# Fitting a helical minibinder to a transglycosylase SLT domain protein

An aspartate sat at the centre of the site, on a helix flanked by a glycine-rich loop and a pair of tyrosines. It belonged to the target, a transglycosylase SLT domain-containing protein from Adhaeribacter pallidiroseus.

Target sequence: MPGILTTIILPMLKTSYYTPTASSANKEKLDSIEREFGQTIRMVADLTKVPYELILTTIFLESAGNKNTVSGGGALGLMQITLPTALDALVRENVKKRLGAGEIELLRNVLGTRLNNILAVKGIGGLPAGPGFIKSDLLNHVEVNILMGAIYLGQLLDEQKEGSTYRLDKVIARYNMGYYAFNKGKSLVGTAAQLVAKLPKEPSAYIQKLVGVNGVLLHYA

Starting 92-residue minibinder: MSKLEELYLYTVAMVDSVEQHEGFEEEKEKILKLLRKILEDFKKGKIDAKKFLKVLEEVKERIEKNPELKDVLLSKVLDAIFVAEEIIEEEQ

Co-folded model of the target and the binder:
């Protein structure tokens, strides 16, 4: 029964940004997202083994539950994932042989034979046999959007694990800013508070909104 | 997964994204030629991270001059550059 609170969240609770306040508007929005998308989020969490609460709160941070959101930089839908990120994430899972039958079925229902183009990439030398994801896959199919965002979160969780503990501050910052921008400068070690002080405004705000004062993940602690 | 395989897969994702982008056909073809050269060298076993880095830097310069391509590709090309730099550092 060690859940997200004991294995992932507890390091975040030691941040110096605690002020004991709660946002009822944030909780109401999170409840609204759960009412509309909770079944899909649960299904994807079960398939990917990414915590339900992390997927839910990422949807809140990225789109506030608005599935039609499109940003500058081509981020699409509930999880604000881009086409190249979705393709890269799926190809990596395929090469690592980490795609289960349920994930494949979910993707097949939407992509049809185009899924075969992505699955053709099995390692060095493999190329997609045609187009991979198209925008409608991620905008018009919430199950695909949430799945691809969760797969990406799972990859970030694996990469930002410190011993038996996950650095959710680094996970959400990397989700927002990407690998290069996050690692630029090579000195992003330290506490969540130190990262907030060093990172640009937007990823710093993501950390604070997730695990800082009124952090949305703490509603589920 | 090795860093070489990561670099390969980033390059595959970039090629797919450029091929799907509508418009800018002349500039897309220049970028695709550079990226496909990396993929061909991988296929032939001609793996040279310093050479790949030079190619990726030229891709970066080209996409930075085009706002729509920049929006789609810049983050991924920067990720690839970073991995190529890590490979070079590990070889020294």
């Amino acid at each position: 029964m060690p859940g997200i609170l004991t294995t992932i969240i507890l390091p975040m609770l030691k941040t110096s940004y605690y002020t004991p306040t709660a946002s009822s508007a944030n909780k109401e929005k999170l409840d609204s997202i759960e009412r509309e998308f909770g079944q899909t989020i649960r299904m994807v969490a079960d398939l990917t083994k990414v915590p339900y609460e992390l997927i839910l709160t990422t949807i809140f941070l990225e789109s506030a539950g608005n599935k039609n959101t499109v940003s500058g930089g081509g981020a699409l839908g509930l999880m604000q994932i881009t086409l190249p990120t979705a393709l890269d994430a799926l190809v990596r899972e395929n090469v690592k042989k980490r795609l289960g039958a349920g994930e494949i079925e979910l993707l097949r229902n939407v992509l049809g034979t185009r899924l075969n183009n992505i699955l053709a990439v099995k390692g060095i030398g493999g190329l997609p046999a045609g187009p991979g994801f198209i925008k409608s896959d991620l905008l018009n199919h919430v199950e695909v959007n949430i799945l691809m965002g969760a797969i990406y979160l799972g990859q970030l969780l694996d990469e930002q694990k410190e011993g038996s503990t996950y650095r959710l501050d680094k996970v959400i910052a990397r989700y927002n800013m990407g690998y290069y921008a996050f690692n630029k400068g090579k000195s992003l070690v330290g506490t969540a508070a130190q990262l907030v002080a060093k990172l640009p405004k937007e990823p710093s705000a993501y950390i604070q909104k997730l695990v800082g004062v009124n952090g949305v993940l703490l509603h589920y602690a | 997964m090795s860093k070489l395989e990561e670099l390969y897969l980033y390059t595959v994702a970039m090629v797919d994204s450029v091929e799907q982008h509508e418009g800018f056909e002349e500039e897309k073809e220049k970028i695709l030629k550079l990226l496909r050269k990396i993929l061909e060298d991988f296929k032939k076993g001609k793996i040279d991270a310093k050479k790949f880095l030079k190619v990726l830097e030229e891709v970066k310069e080209r996409i930075e001059k085009n706002p729509e391509l920049k929006d789609v590709l810049l983050s991924k090309v920067l990720d690839a550059i970073f991995v190529a730099e890590e490979i070079i550092e590990e070889e020294q």

All structures were computed, and each change in binding reflected a prediction about the variant's interface, with nothing measured.

That aspartate, target D88, formed a salt bridge with binder K76. The binder's first helix ran past it and along the target loop from G123 to F133, its second helix touched the same loop, and its fourth faced target Y179 and Y180. Each variant was compared with the parent sequence, the best design at that point.

## L4->F + Q20->L

The replacements L4->F + Q20->L were predicted to be strongly deleterious. In the first helix, L4 had only grazed target I124, while Q20 had touched target P131 and hydrogen-bonded to the F133 backbone. Leucine cannot make that side-chain bond, but the variant could not be placed reliably, leaving the cause uncertain.

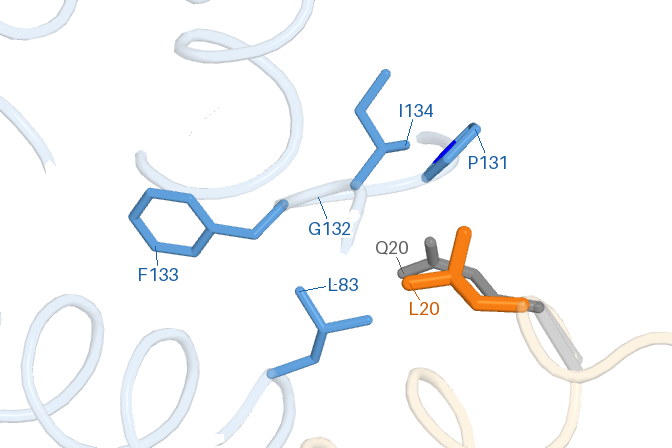
Q20->L laid onto the parent pose near target P131, G132 and F133, with the old side chain gray, the new one orange and target residues blue. Dashes in these pictures mark polar contacts in a single prediction; the text follows the consensus of the predictions, so the two can differ.

## L9->I + Y10->F + D16->S + K44->N

With L9->I + Y10->F + D16->S + K44->N, the modelled interface improved. I9 traded target V95 for D88, and F10, lacking the hydroxyl, traded target R92 for Y179. S16 lost the hydrogen bond to the target G132 backbone, and position 44 stayed out of steady contact. Elsewhere, binder E6 gained a salt bridge to target R92. Better packing may have outweighed the lost bond, and all four replacements were carried forward.

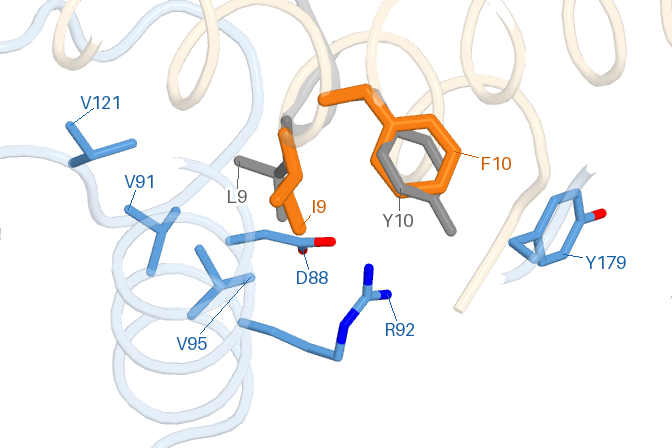
L9->I + Y10->F among target D88, V91, R92, V95 and Y179.

## V72->F + D79->E

V72->F + D79->E, both in the fourth helix, were predicted to be neutral. F72 met target P84 as valine had. The longer E79 kept contact with target Y179, but gave up the hydrogen bond to the Y180 backbone and approached the like charge of target D88. That bond therefore seemed dispensable here. The parent sequence was retained.

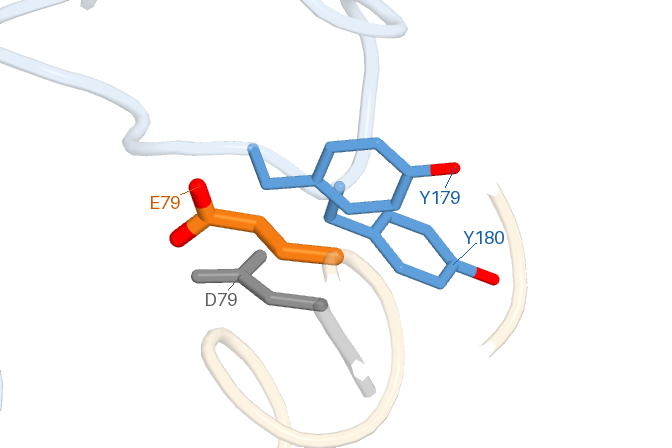
D79->E beside target Y179 and Y180.

## I9->L + K76->Y

After I9->L + K76->Y, computed binding went down. L9 held on to target R92 but lost D88 and V91. Y76 exchanged the salt bridge with target D88 for a hydrogen bond to the T85 backbone, and the binder shifted. Either the missing charge pair or the looser packing could have been responsible.

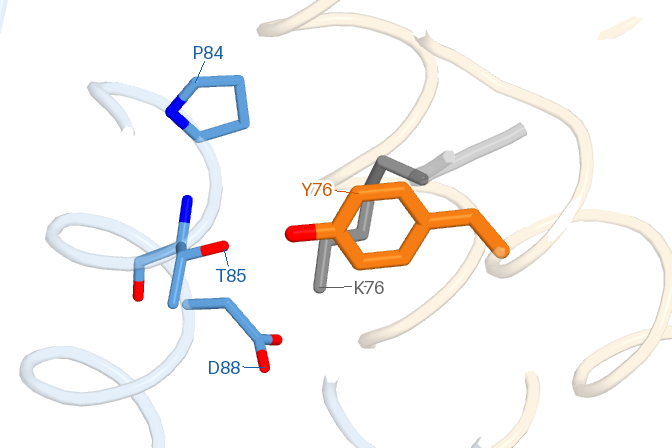
K76->Y with target P84, T85 and D88.

## L78->W + D79->M

The variant L78->W + D79->M was expected to be a far weaker binder. L78 had rested against target Y180, and D79 had accepted a hydrogen bond from that residue's backbone. No dependable binding mode emerged, perhaps because the indole crowded the tyrosines or because methionine removed a useful polar group.

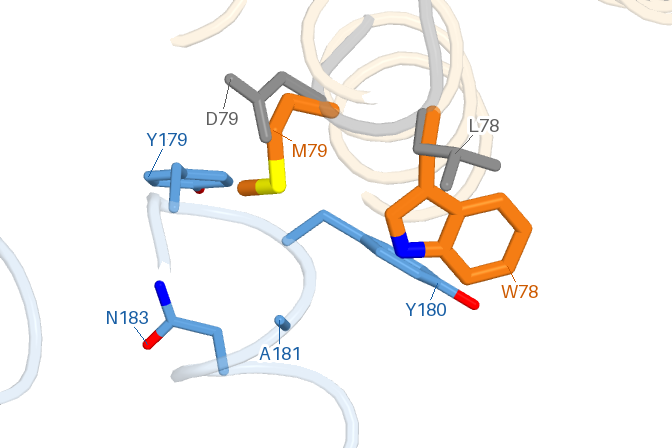
L78->W + D79->M overlaid on the parent pose by target Y179, Y180 and N183.

## E6->D + S16->D

E6->D + S16->D were predicted to be beneficial. The shorter D6 kept the salt bridge to target R92 and no longer lay close to target E159, plausibly easing repulsion. D16 restored the hydrogen bond to the target G132 backbone while still touching L87; carboxylates are good partners for the exposed amides of loops. The two effects could not be separated, and this variant became the parent sequence.

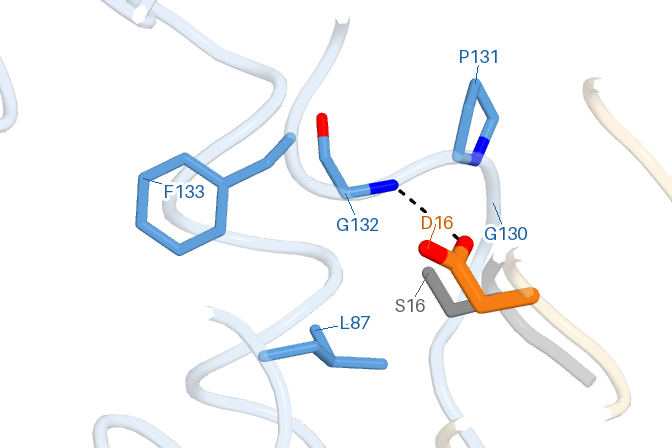
S16->D near target L87, P131 and G132.

## E5->V + Y8->L + L78->P + F82->L

Under E5->V + Y8->L + L78->P + F82->L, the modelled interface deteriorated sharply. E5 and Y8 had lain against target I124, with Y8 also bonding to the G126 backbone, while L78 and F82 had covered target Y180. The new contacts were too uncertain to read. Removing aromatic rings from both flanks probably hurt, as might a proline within a helix.

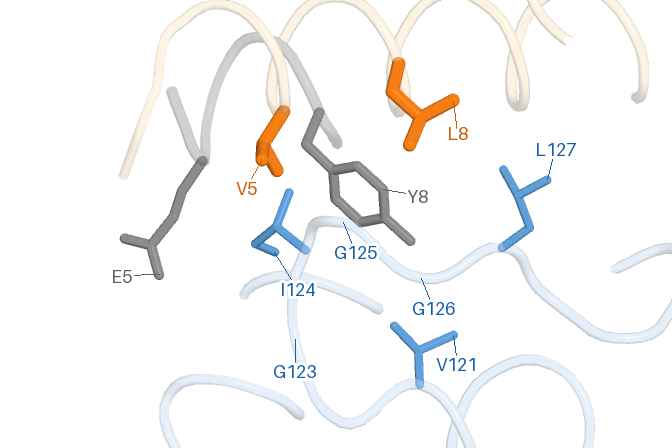
E5->V + Y8->L at the target loop around I124, G125 and G126.

## L78->I + D79->M

L78->I + D79->M sent computed binding far down. The parent's contacts with target Y179 and Y180 gave way to an ill-defined arrangement. Because isoleucine is no larger than leucine, suspicion fell on M79, shared with the earlier L78->W variant, although branching near the backbone at position 78 could also have mattered.

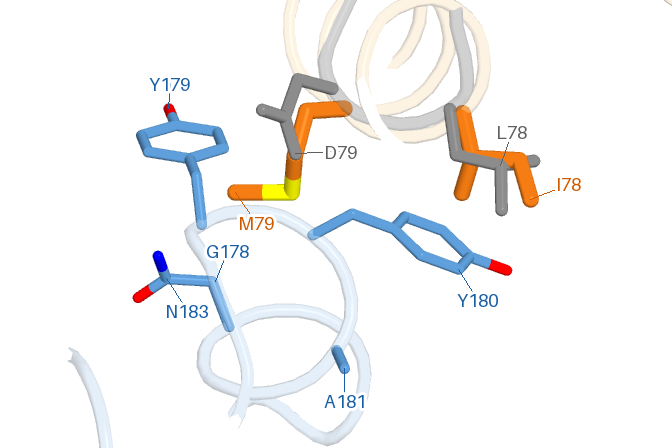
L78->I + D79->M superimposed on the parent pose near target Y179 and Y180.

## F10->W + Q20->N + L39->M + E89->F

With F10->W + Q20->N + L39->M + E89->F, computed binding stayed about level. W10 preserved the contacts with target D88 and Y179 and added a hydrogen bond to D88. N20 still reached the target F133 backbone, M39 still met target L127, and position 89 had no lasting contact. The extra bond brought no evident net gain, and none of these replacements was kept.

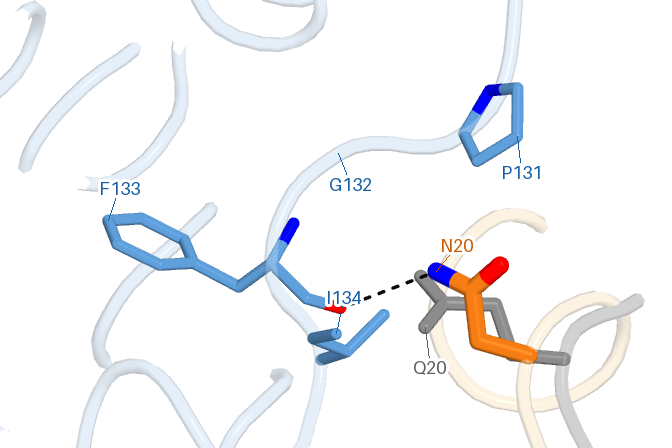
Q20->N next to target P131, G132 and F133.

## M1->K + D6->N + A13->I + D16->E

The combination M1->K + D6->N + A13->I + D16->E was predicted to be severely deleterious. With no trustworthy placement, only the old contacts offered clues. Lysine brought positive charge to a position beside target R92 and K96, while asparagine removed the charge paired with R92. The larger I13 and E16 may also have fitted poorly at target P84 and G132.

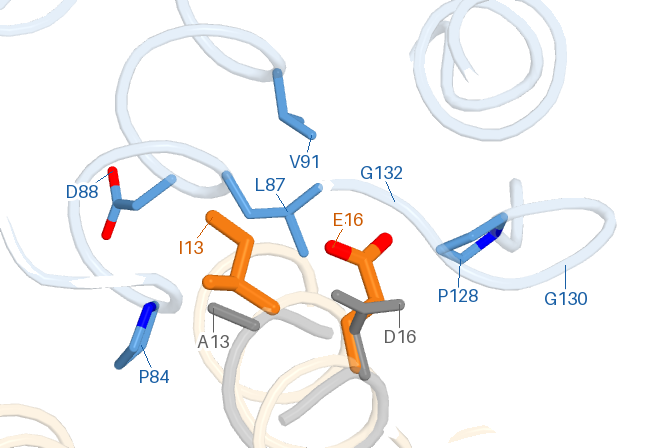
A13->I + D16->E laid onto the parent pose among target P84, L87, D88 and G132.

## Y8->F + V12->Q + K76->R + E89->K

Y8->F + V12->Q + K76->R + E89->K were expected to give a much weaker binder. Its position on the target was unresolved. F8 lacked the hydroxyl that had presumably bonded to the target G126 backbone, and Q12 put a polar amide where valine had met target P128. R76 conserved its charge and position 89 had shown no steady contact, making those less likely causes.

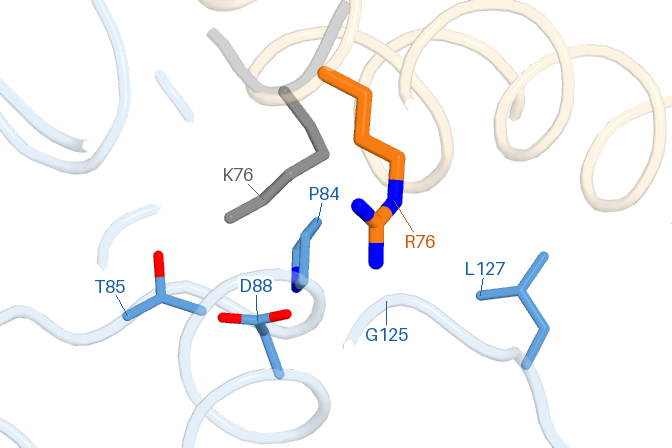
K76->R with target P84, T85 and D88.

## Y8->E + D79->W

After Y8->E + D79->W, the modelled interface deteriorated greatly. Glutamate replaced the ring that had lain along target V121, I124 and G125, and tryptophan replaced the small acid at the target Y180 backbone. Both flanks may have suffered, though the predicted complex was too doubtful to show how.

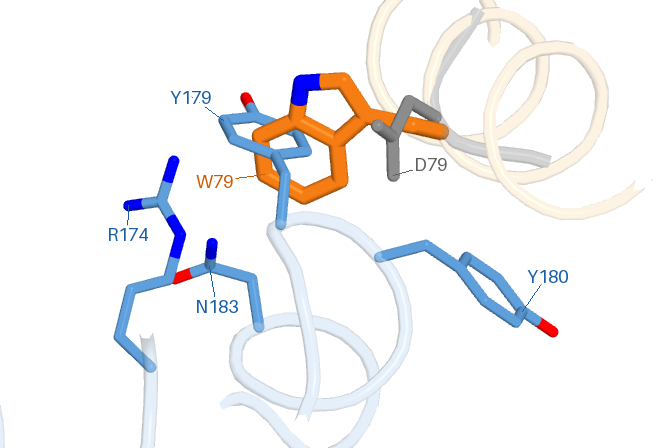
D79->W overlaid on the parent pose near target R174, Y179 and Y180.

## S17->Y + Q20->D

With S17->Y + Q20->D, computed binding went up. Serine had only brushed target L83 and P84, whereas Y17 settled against both, as aromatic rings often do with leucine and proline. D20 lost the hydrogen bond to the target F133 backbone and scarcely reached the loop. Binder Y8 also regained a bond to the target G125 backbone. The new ring seemed the likelier source of the gain, but was never tested alone. Both replacements entered the parent sequence.

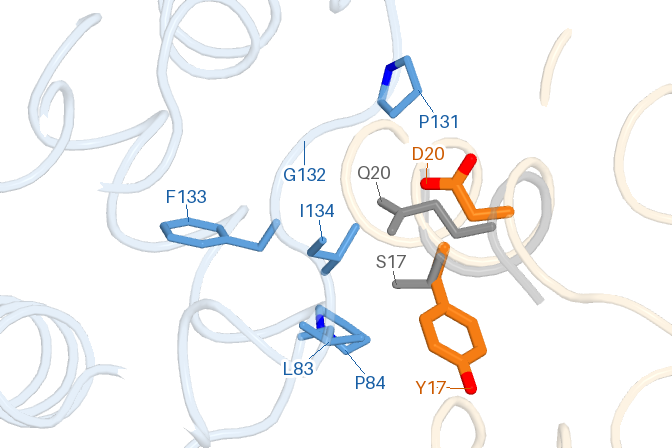
S17->Y + Q20->D beside target L83, P84, P131 and F133.

## D16->A + K76->R

D16->A + K76->R were predicted to be deleterious. A16 touched target L87 and P128 but lost the hydrogen bond to G132. R76 maintained the salt bridge with target D88 and added a hydrogen bond to T85. The loss of D16 was thus the more plausible cause, consistent with the earlier gain when it returned alongside D6.

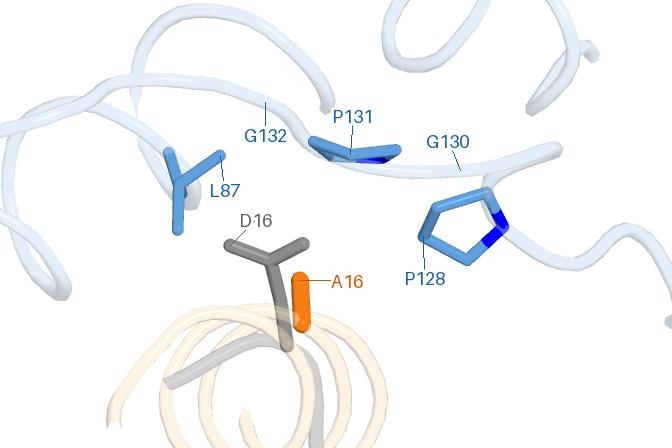
D16->A near target L87, P128 and G132.

## I9->K + F10->L + K76->L + L78->T

The variant I9->K + F10->L + K76->L + L78->T was expected to bind far more weakly, and it found no settled orientation. K9 placed a positive charge where isoleucine had met target V91 and R92, and L76 could not pair with target D88. The smaller L10 and T78 probably offered less surface to target Y179 and Y180.

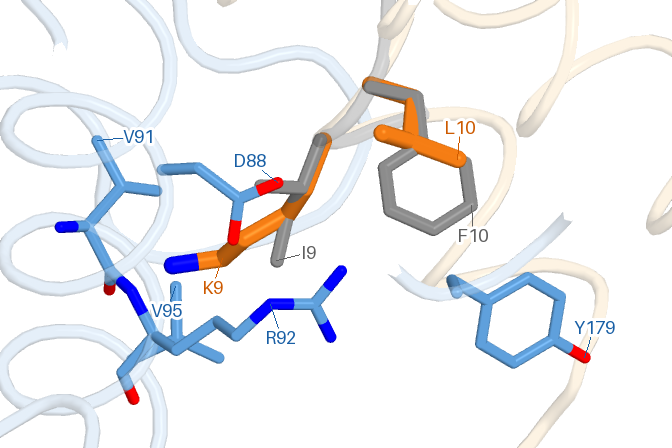
I9->K + F10->L superimposed on the parent pose by target D88, V91, R92 and Y179.

## F42->L + K76->N + L78->G + D79->L

F42->L + K76->N + L78->G + D79->L drove computed binding steeply down. F42 had touched target I124, and the other three had engaged target D88, Y179 and Y180. New contacts could not be assigned, but the fourth helix had lost two charges and acquired a glycine, which may have loosened the helix itself.

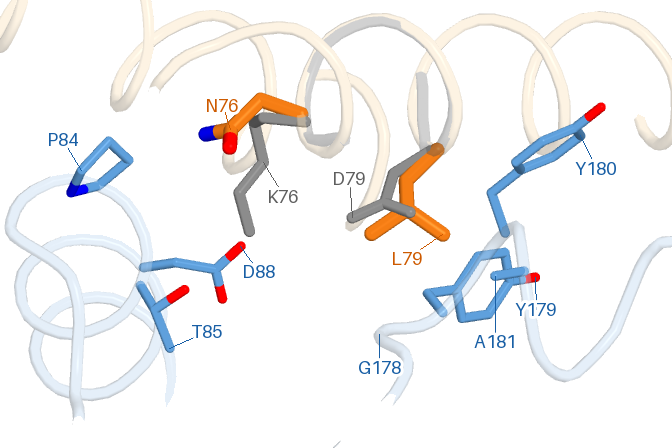
K76->N + D79->L laid onto the parent pose near target D88, Y179 and Y180.

## A13->Y + L39->R + L78->H + D79->E

A13->Y + L39->R + L78->H + D79->E were predicted to be highly deleterious, with no credible binding geometry. Tyrosine may have been too large where alanine had faced target P84, while R39 and H78 put polar groups in place of leucines at target L127 and Y180. E79 had been tolerated in an earlier variant and was the weakest suspect.

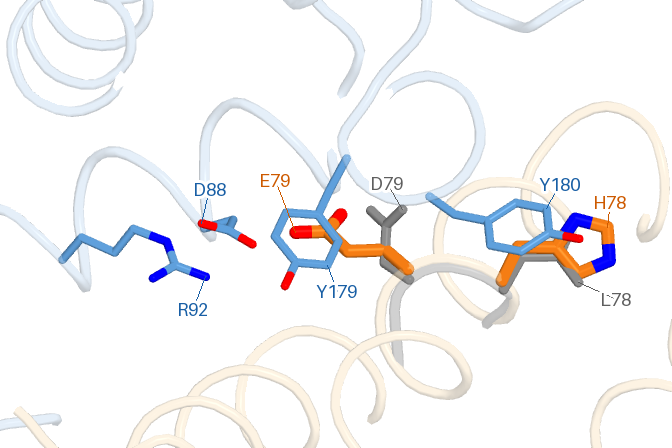
L78->H + D79->E overlaid on the parent pose with target D88, R92, Y179 and Y180.

## Y8->I + I9->R + F10->Q + K76->Y

With Y8->I + I9->R + F10->Q + K76->Y, the modelled interface deteriorated drastically. Isoleucine could not reproduce tyrosine's hydrogen bonds to target G125 and G126, R9 risked repulsion from target R92, Q10 lacked the ring that had met target Y179, and Y76 lacked the charge for target D88. The binder's placement was too unsure to distinguish among these explanations.

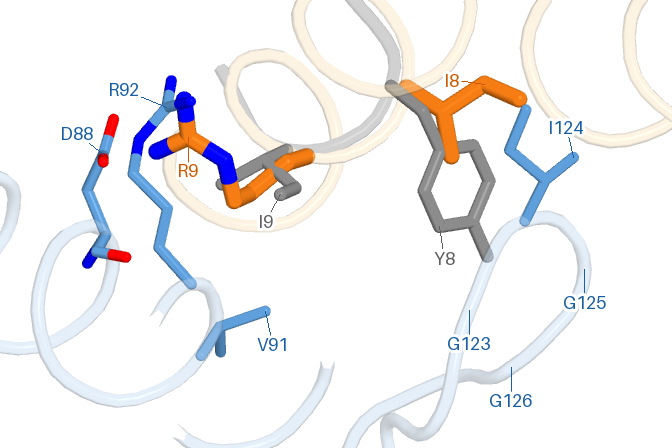
Y8->I + I9->R laid onto the parent pose near target V91, R92, I124 and G126.

## The resulting design

The best design overall was the S17->Y + Q20->D variant: MSKLEDLYIFTVAMVDYVEDHEGFEEEKEKILKLLRKILEDFKNGKIDAKKFLKVLEEVKERIEKNPELKDVLLSKVLDAIFVAEEIIEEEQ

It differed from the start by E6->D + L9->I + Y10->F + S17->Y + Q20->D + K44->N. Its interface was modelled with confidence, and it was expected to be a far stronger binder than the starting design.

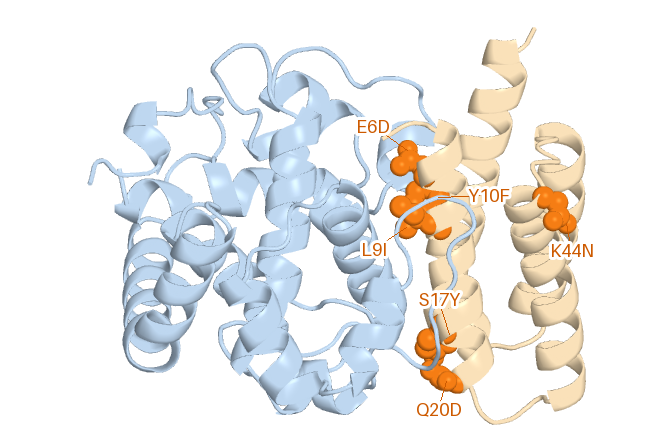
The whole final complex, with the target pale blue, the binder pale orange and side chains that differ from the start as orange spheres.

## What the target asked of a binder

Because replacements always came in groups, preferences at single positions remained inferences. Along the binder's first helix, the predictions favored tyrosine at 8 for the target's glycine-rich loop, isoleucine at 9 against target V91 and R92, an aromatic ring at 10 for target Y179, and tyrosine at 17 over target L83 and P84. Compact nonpolar residues suited 12 and 13. Short acids suited 6, paired with target R92, and 16, bonded to the target G132 backbone. Position 20 accommodated glutamine, asparagine or aspartate.

Elsewhere, the favored designs kept hydrophobic residues at binder 39 and 42 against the loop and lysine at 76 opposite target D88. Leucine at 78, an acid at 79, phenylalanine at 82 and the never-varied E86 surrounded the target's tyrosine pair.

The predictions disfavored combinations that removed binder Y8 or L78, enlarged A13, neutralized K76, put hydrophobic side chains at 79, or brought positive charge toward target R92.